Nanobody design against cyanophage Pam3 gp18

The target is the cyanophage baseplate Pam3 plug gp18 domain-containing protein: MATTFYEVPLSGAPQTFSASINGTTYNLRFTYQNVDQGGWVLDIADASGNAIVQGIPLVTGADLLAQYGYLGLGAGLFVTTDGDPDAVPTFDNLGTTSHLYVAITT

The starting nanobody, numbered sequentially along its chain: DVQLVESGGGLVQAGGSLRLSCAASGFTFSNNAMYWGRQAPGKGREWVSGIQNDGGRAAYASSVKGRFTISRDNAKNTLYLQMNNLKPEDTALYYCVKTKDDGTTLVLGLDGLDYWGQGTQVTVSS

This is the structural model for those sequences.
């Protein structure tokens, strides 16, 4: 069993990134929640824009999709931060020193 | 009709650099995301990097991130891979790759990557 990690090419701005994962196109929408306990948030939609999962916080230390295996994406999502593996992404460092990876196990 | 012709491979010592090129023809290059894949001796094919049709975003396998840079020149119908800080485990046949149909969505992983060129050999000695 081999797991391959693919870095999602993000920048330090709210954005939508479309990717094909296991033959299916998903729209990944990244927004920053500017509130007291805010941070980067991910929404996942299908190719037609229909919501699949909304409100996933970008945190380190766990598969962001661990609770969503029933959705059948066949992939995990992981966040890392250079120098401090427990630090969550900030507004300024997403895509530079904070990284999002898609993990696909074959 | 689709032709993907890789070049620039060779023998290099660990820590060295190579730049691969892929000359593309038989399709509208600027309407396609493009990819590099590789196959080490005795192993399956591996997704290495992909770049959107306009060059706006690029993705990398974690094993090469920070060392390899994918780029493209749509005026010349050419895809590039700059490989720095090469390691013996980078030894492989490197392929220029695209999806069967035109596609601007980046494919992460090998599923849907149907056209592979002839390959150019990269050998990294210790």
């Amino acid at each position: 069993m081999a797991t391959t990690f693919y870095e999602v090419p993000l920048s330090g701005a709210p954005q939508t990134f479309s990717a094909s994962i296991n033959g299916t196109t998903y729209n990944l929408r990244f927004t920053y929640q500017n509130v007291d306990q805010g941070g980067w948030v991910l929404d996942i939609a299908d190719a037609s824009g229909n919501a699949i999962v909304q409100g996933i916080p970008l945190v380190t230390g766990a598969d962001l999709l661990a609770q969503y295996g029933y959705l059948g994406l066949g992939a995990g999502l992981f966040v890392t931060t250079d120098g401090d593996p427990d630090a969550v992404p900030t507004f300024d460092n997403l895509g530079t020193t904070s990284h999002l990876y898609v993990a696909i196990t074959t | 009709d689709v032709q993907l012709v890789e070049s620039g491979g060779g023998l290099v010592q660990a820590g060295g650099s190579l730049r691969l090129s892929c000359a593309a023809s038989g399709f509208t290059f600027s309407n396609n995301a493009m990819y590099w894949g590789r196959q080490a001796p005795g192993k399956g094919r591996e997704w290495v990097s992909g770049i959107q049709n306009d060059g706006g975003r690029a993705a990398y396998a974690s094993s090469v991130k920070g060392r390899f840079t994918i780029s493209r020149d749509n005026a010349k119908n050419t895809l590039y891979l700059q490989m720095n800080n090469l390691k013996p485990e980078d030894t492989a046949l490197y392929y220029c790759v695209k999806t069967k149909d035109d596609g601007t969505t980046l494919v992460l992983g090998l599923d849907g990557l149907d056209y592979w060129g002839q390959g150019t050999q990269v050998t990294v000695s210790s």

All structures and binding effects here are computed predictions, not measurements.

1. Problem: True or false: the L106->T + G109->L design is predicted to bind less tightly than the template, our best nanobody so far. Solution: True, far less tightly. In the template's CDR3, L106 lies against target F17 and shares a backbone hydrogen bond with target S20, while G109 grazes target Y6. The design has no reliable pose, so either the shorter, polar threonine or the added leucine could be responsible.

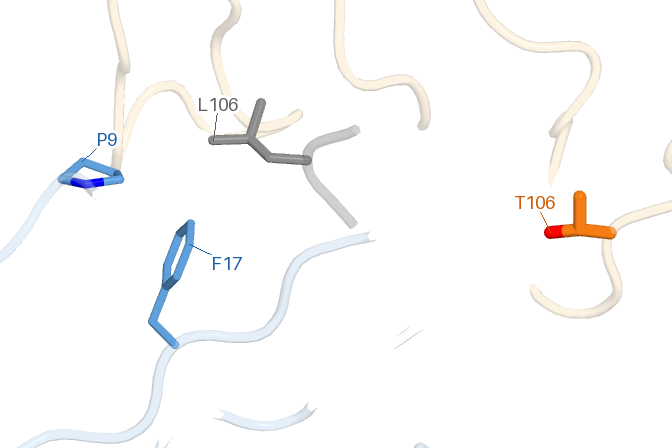
L106->T near target P9 and F17, laid onto the template's pose, with the old side chain gray, the new one orange and target residues blue. Dashes in these pictures mark polar contacts in a single prediction; only those that persist from model to model count as bonds in the text.

2. Problem: Is A58->I + G109->Y an improvement or a regression in predicted binding? Solution: A large regression. A58, in CDR2, only brushes target P9. Both mutations add bulk where contact was slight, and no dependable pose results. A light touch need not mean there is room to fill.

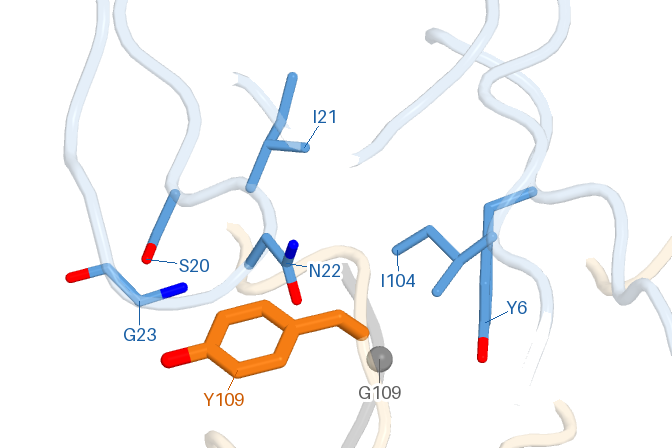
G109->Y with target Y6, I21, N22 and I104.

3. Problem: What's the likely effect of A58->L + G109->M? Solution: Likely a loss in binding. Methionine is more flexible than tyrosine, yet the pose is again uncertain. Every design so far replaces G109, which suggests, without isolating it, that the loop needs glycine's small size or backbone freedom.

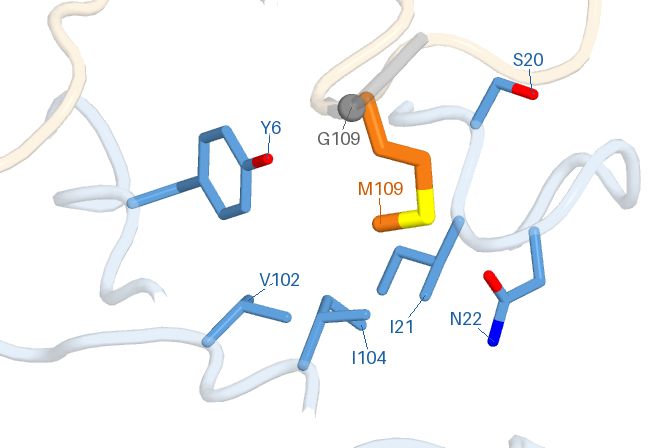
G109->M with target Y6, I21, V102 and I104.

4. Problem: How should L108->I + D111->E rank against the template in predicted binding? Solution: Above it, and it becomes the template. I108 keeps leucine's contacts with target Y6 and V102 and its backbone bond to target S20, but leaves target A19. E111 still meets target N22, without aspartate's hydrogen bond to the target G23 backbone. Elsewhere, nanobody A59 gains target V8 and S62 adds a hydrogen bond to the target F5 backbone, while R57 loses packing with target P9 and L106 with target F17. Isoleucine favors extended backbones and may steady the pairing with the target strand, though neither mutation is tested alone.

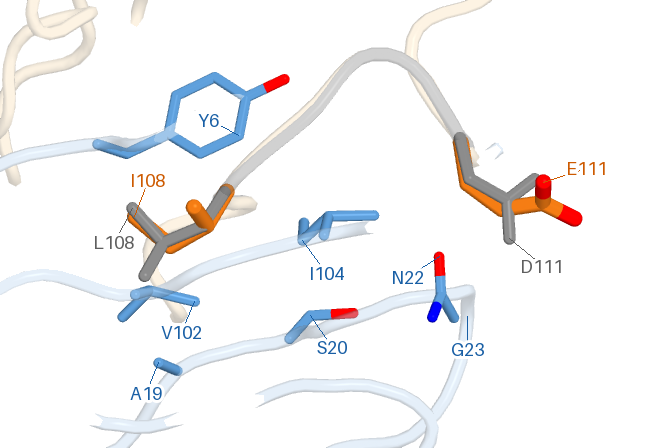
L108->I + D111->E with target Y6, S20, N22, G23 and V102.

5. Problem: Does V107->I + I108->T compromise predicted binding? Solution: Yes, severely. V107 rests on target S20, and I108 on target Y6 and V102. The design cannot be placed with confidence. Threonine keeps isoleucine's branching but brings a hydroxyl to a hydrophobic patch, a plausible cost, although the larger residue at 107 may contribute.

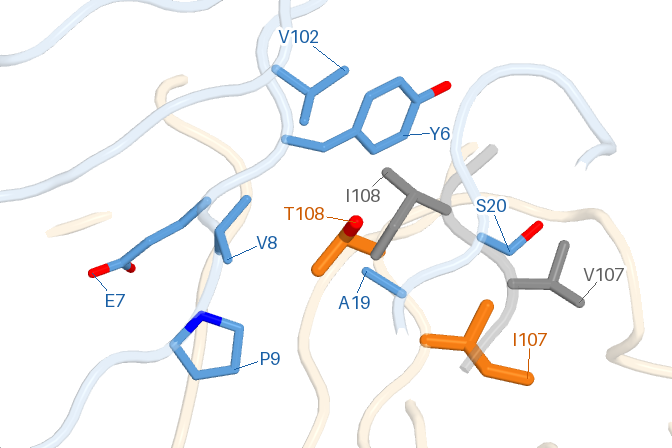
V107->I + I108->T with target Y6, V8, S20 and V102.

6. Problem: True or false: I108->F + L110->F strengthens predicted binding. Solution: False; binding gets weaker. F108 retains target Y6 and the backbone bond, but trades target V102 for A19. Neither residue at 110 holds a lasting target contact. Nanobody R57 regains target P9 and E111 reaches target G23, but the recent gains at A59 and S62 disappear. The rings may shift how the nanobody sits.

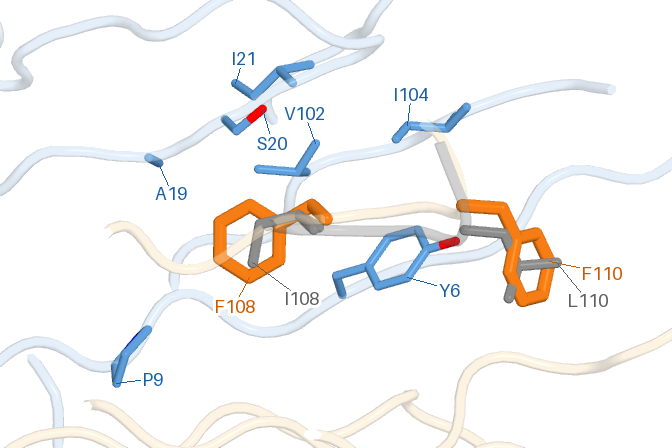
I108->F + L110->F with target Y6, A19 and V102.

7. Problem: True or false: the A58->T + A59->P design is predicted to bind less tightly than the template. Solution: False; it binds more tightly and becomes the template. T58 stays marginal, skimming target P9, whereas P59 touches both target V8 and P9, where alanine met only V8. Nanobody A61 also settles against target Y6, and T105 gains a hydrogen bond to target S18. Proline offers a compact nonpolar ring and restrains the backbone, which may suit this spot, though the credit belongs to the pair.

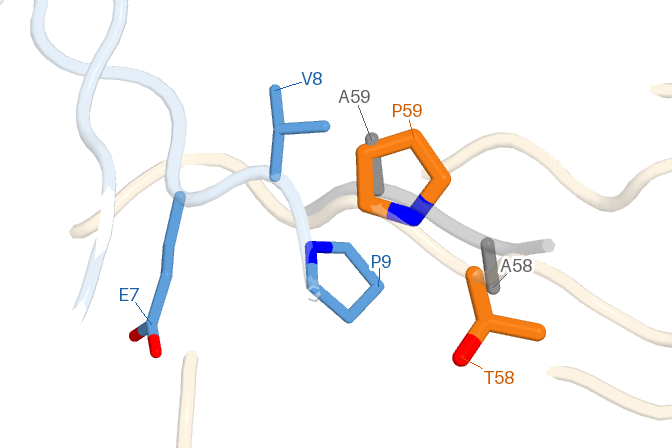
A58->T + A59->P with target E7, V8 and P9.

8. Problem: In modelled binding, is T105->S + G109->E an improvement or a regression? Solution: A steep regression, with no trustworthy pose. T105 hydrogen-bonds to target S18 and lies along target S18, A19 and S20; serine keeps the hydroxyl but drops the methyl. Glutamate puts a charge where G109 skirts target Y6 and I104, and may fit no better than earlier replacements.

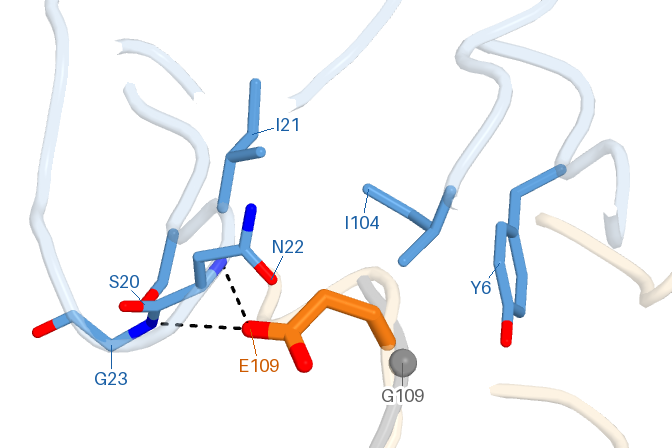
G109->E with target Y6, I21, N22 and I104.

9. Problem: What's the likely effect of P59->V + I108->M? Solution: Likely a large loss in binding. M108 preserves isoleucine's contacts with target Y6, V8 and V102, and the backbone bond. V59, however, leaves target V8 and P9 and only grazes target Y6 and E7. Nanobody R57 picks up target P9, but A61 loses target Y6 and S62 loses a hydrogen bond to target F5. This points toward losing proline as the larger cost, without proving it.

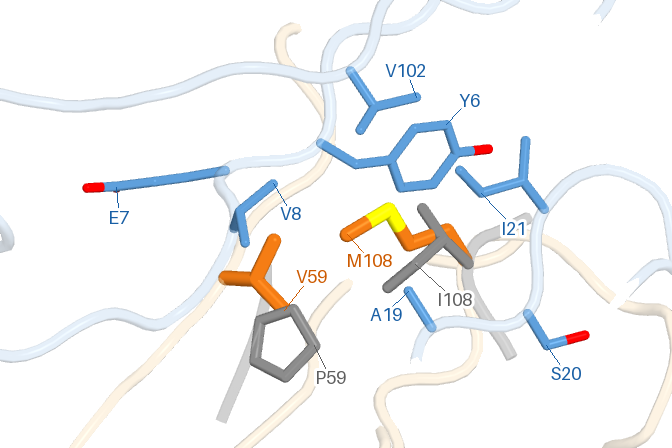
P59->V + I108->M with target Y6, E7, V8 and V102.

10. Problem: Where should T105->I + E111->A rank in predicted binding? Solution: Level with the template, which stays. I105 gives up the hydrogen bond to target S18 and exchanges target S20 for T25, still touching S18 and A19. A111 keeps target N22 but not G23, and nanobody V107 slips off target S20. Neither the hydroxyl nor the charge seems essential, although new nonpolar contact may offset their loss.

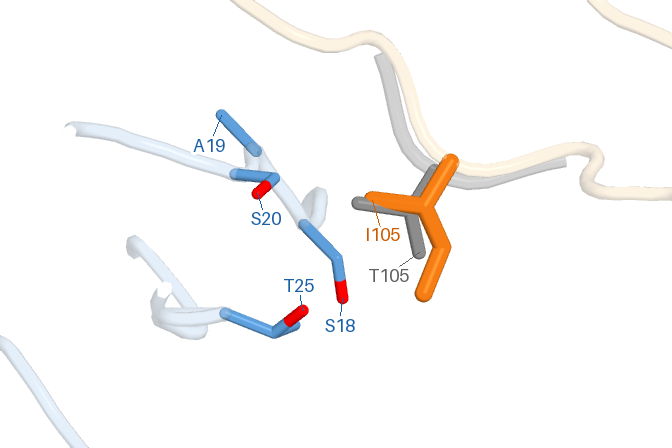
T105->I with target S18, A19, S20 and T25.

11. Problem: Does R57->N + T58->F compromise modelled binding? Solution: Yes, heavily. R57 hydrogen-bonds to target Q15 and the target P9 backbone, and lies against target F17. The shorter N57 makes neither bond and has only glancing contacts. F58 now presses on target P9, but nanobody T105 loses its bond to target S18. Arginine's reach probably matters.

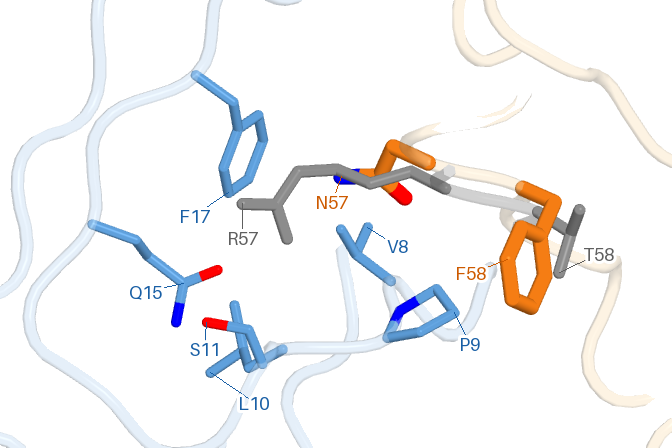
R57->N + T58->F with target P9, Q15 and F17.

12. Problem: True or false: P59->N + G109->V strengthens predicted binding. Solution: False; binding gets much weaker, and the pose is unresolved. Asparagine replaces the ring against target V8 and P9 with a polar amide, while valine may crowd target Y6 and I104. Either could explain the loss.

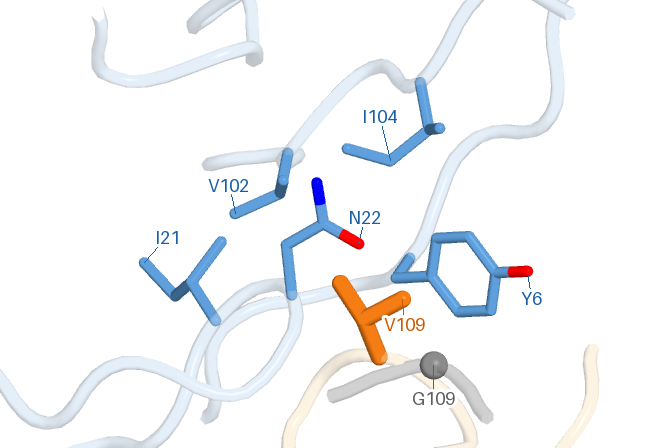
G109->V with target Y6, V102 and I104.

13. Problem: True or false: the I108->N + E111->H design is predicted to bind less tightly than the template. Solution: True, by a wide margin, and no convincing pose emerges. Histidine's effect beside target N22 and G23 is therefore unclear. Asparagine, like threonine earlier, probably matches the nonpolar patch of target Y6, V8 and V102 poorly.

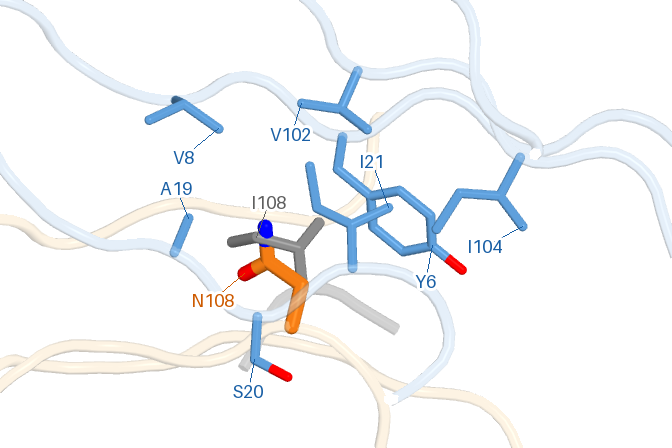
I108->N, laid onto the template's pose, with target Y6, V8 and V102.

14. Problem: Is R57->Y + E111->S an improvement or a regression in computed binding? Solution: A regression. Y57 keeps the hydrogen bond to target Q15 and contact with target F17, but not the bond to the target P9 backbone. S111 scarcely reaches target N22 and G23. Nanobody L106 and I108 gain target F17, and I108 also target A19, while P59 loses target P9, V107 target S20, and T105 its bond to target S18. Tyrosine appears to do only part of arginine's job.

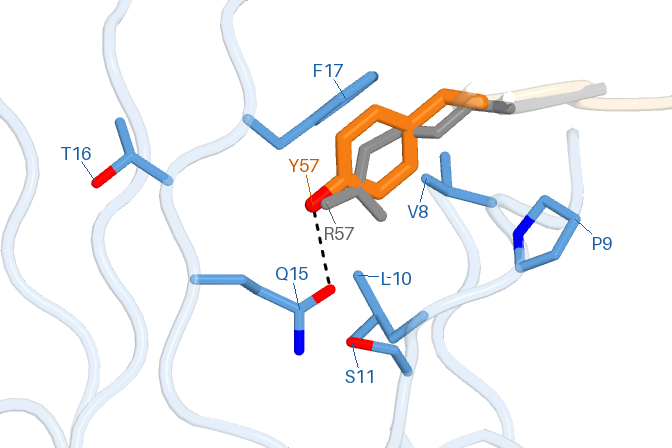
R57->Y with target P9, Q15 and F17.

15. Problem: What's the likely effect of R57->N + P59->H? Solution: Likely a large loss in binding, with no credible pose. Both original residues engage target P9, one by hydrogen bond and one through its ring, so replacing them together may loosen CDR2's hold on that loop.

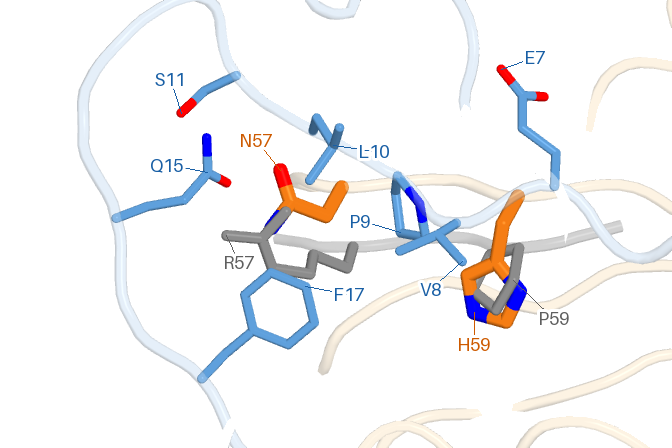
R57->N + P59->H with target V8, P9, Q15 and F17.

16. Problem: How should I108->V + E111->Q rank against the template in predicted binding? Solution: Below it. V108, one carbon smaller, retains target Y6, V102 and the backbone bond but misses target V8. Q111 keeps glutamate's contacts with target N22 and G23. Since an earlier design tolerates losing this charge, poorer filling at 108 is the likelier cause.

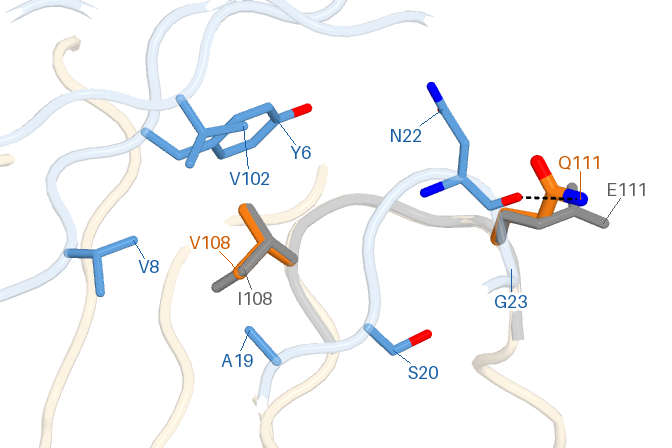
I108->V + E111->Q with target Y6, V8, N22 and V102.

17. Problem: Does R57->L + G109->Y compromise predicted binding? Solution: Yes, greatly, leaving the pose in doubt. Leucine's side chain cannot make arginine's hydrogen bonds to target Q15 and P9, and tyrosine again puts a ring where glycine lies near target Y6 and I104. Their effects cannot be separated.

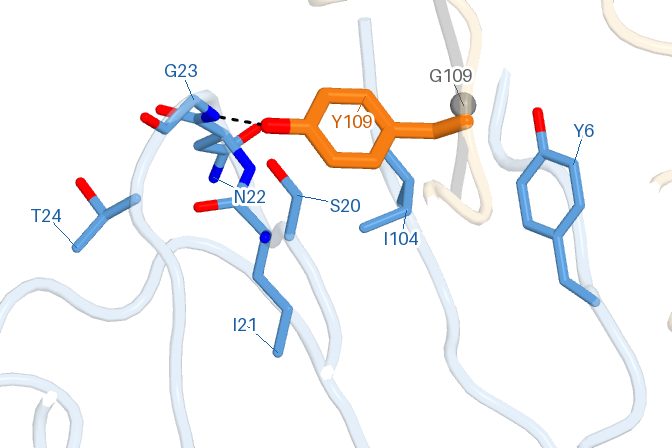
G109->Y with target Y6, I21, N22 and I104.

The best nanobody is design 7, carrying A58->T + A59->P + L108->I + D111->E. It has a confidently modelled interface and is predicted to bind far better than the start: DVQLVESGGGLVQAGGSLRLSCAASGFTFSNNAMYWGRQAPGKGREWVSGIQNDGGRTPYASSVKGRFTISRDNAKNTLYLQMNNLKPEDTALYYCVKTKDDGTTLVIGLEGLDYWGQGTQVTVSS

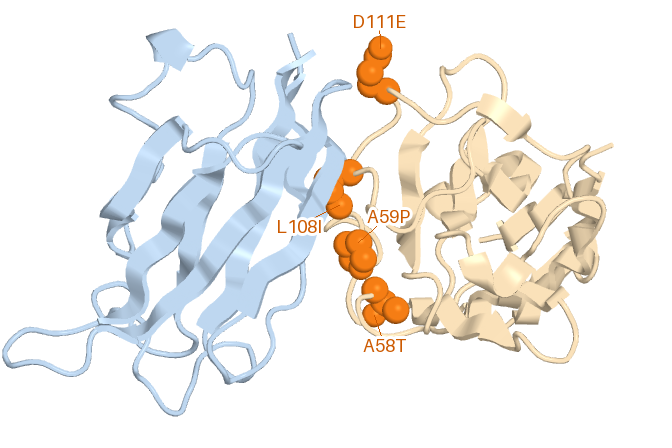
The final complex, with the target pale blue, the nanobody pale orange and side chains that differ from the start as orange spheres.

What does this target want? The predictions favor backbone pairing along two of its strands: nanobody L106 and I108 with target S20, and framework Y60 and S62 with target E7 and F5. In the nanobody framework, W47 and A61 also meet target Y6, and K65 forms a salt bridge with target E7, though no design mutates these residues.

Among the nanobody's side chains, the predictions favor a medium-sized aliphatic residue at 108, isoleucine in the best design, against target Y6, V8 and V102. They favor proline at 59 against target V8 and P9, and arginine's long, hydrogen-bonding side chain at 57 for target P9, Q15 and F17. Positions 105 and 111 look more forgiving, accepting isoleucine and alanine together.

They disfavor polar, smaller or aromatic residues at 108, and replacing R57 or P59. Above all, they favor keeping G109, since every design that gives it a side chain loses predicted binding. Because all mutations come in pairs, each of these preferences remains an inference.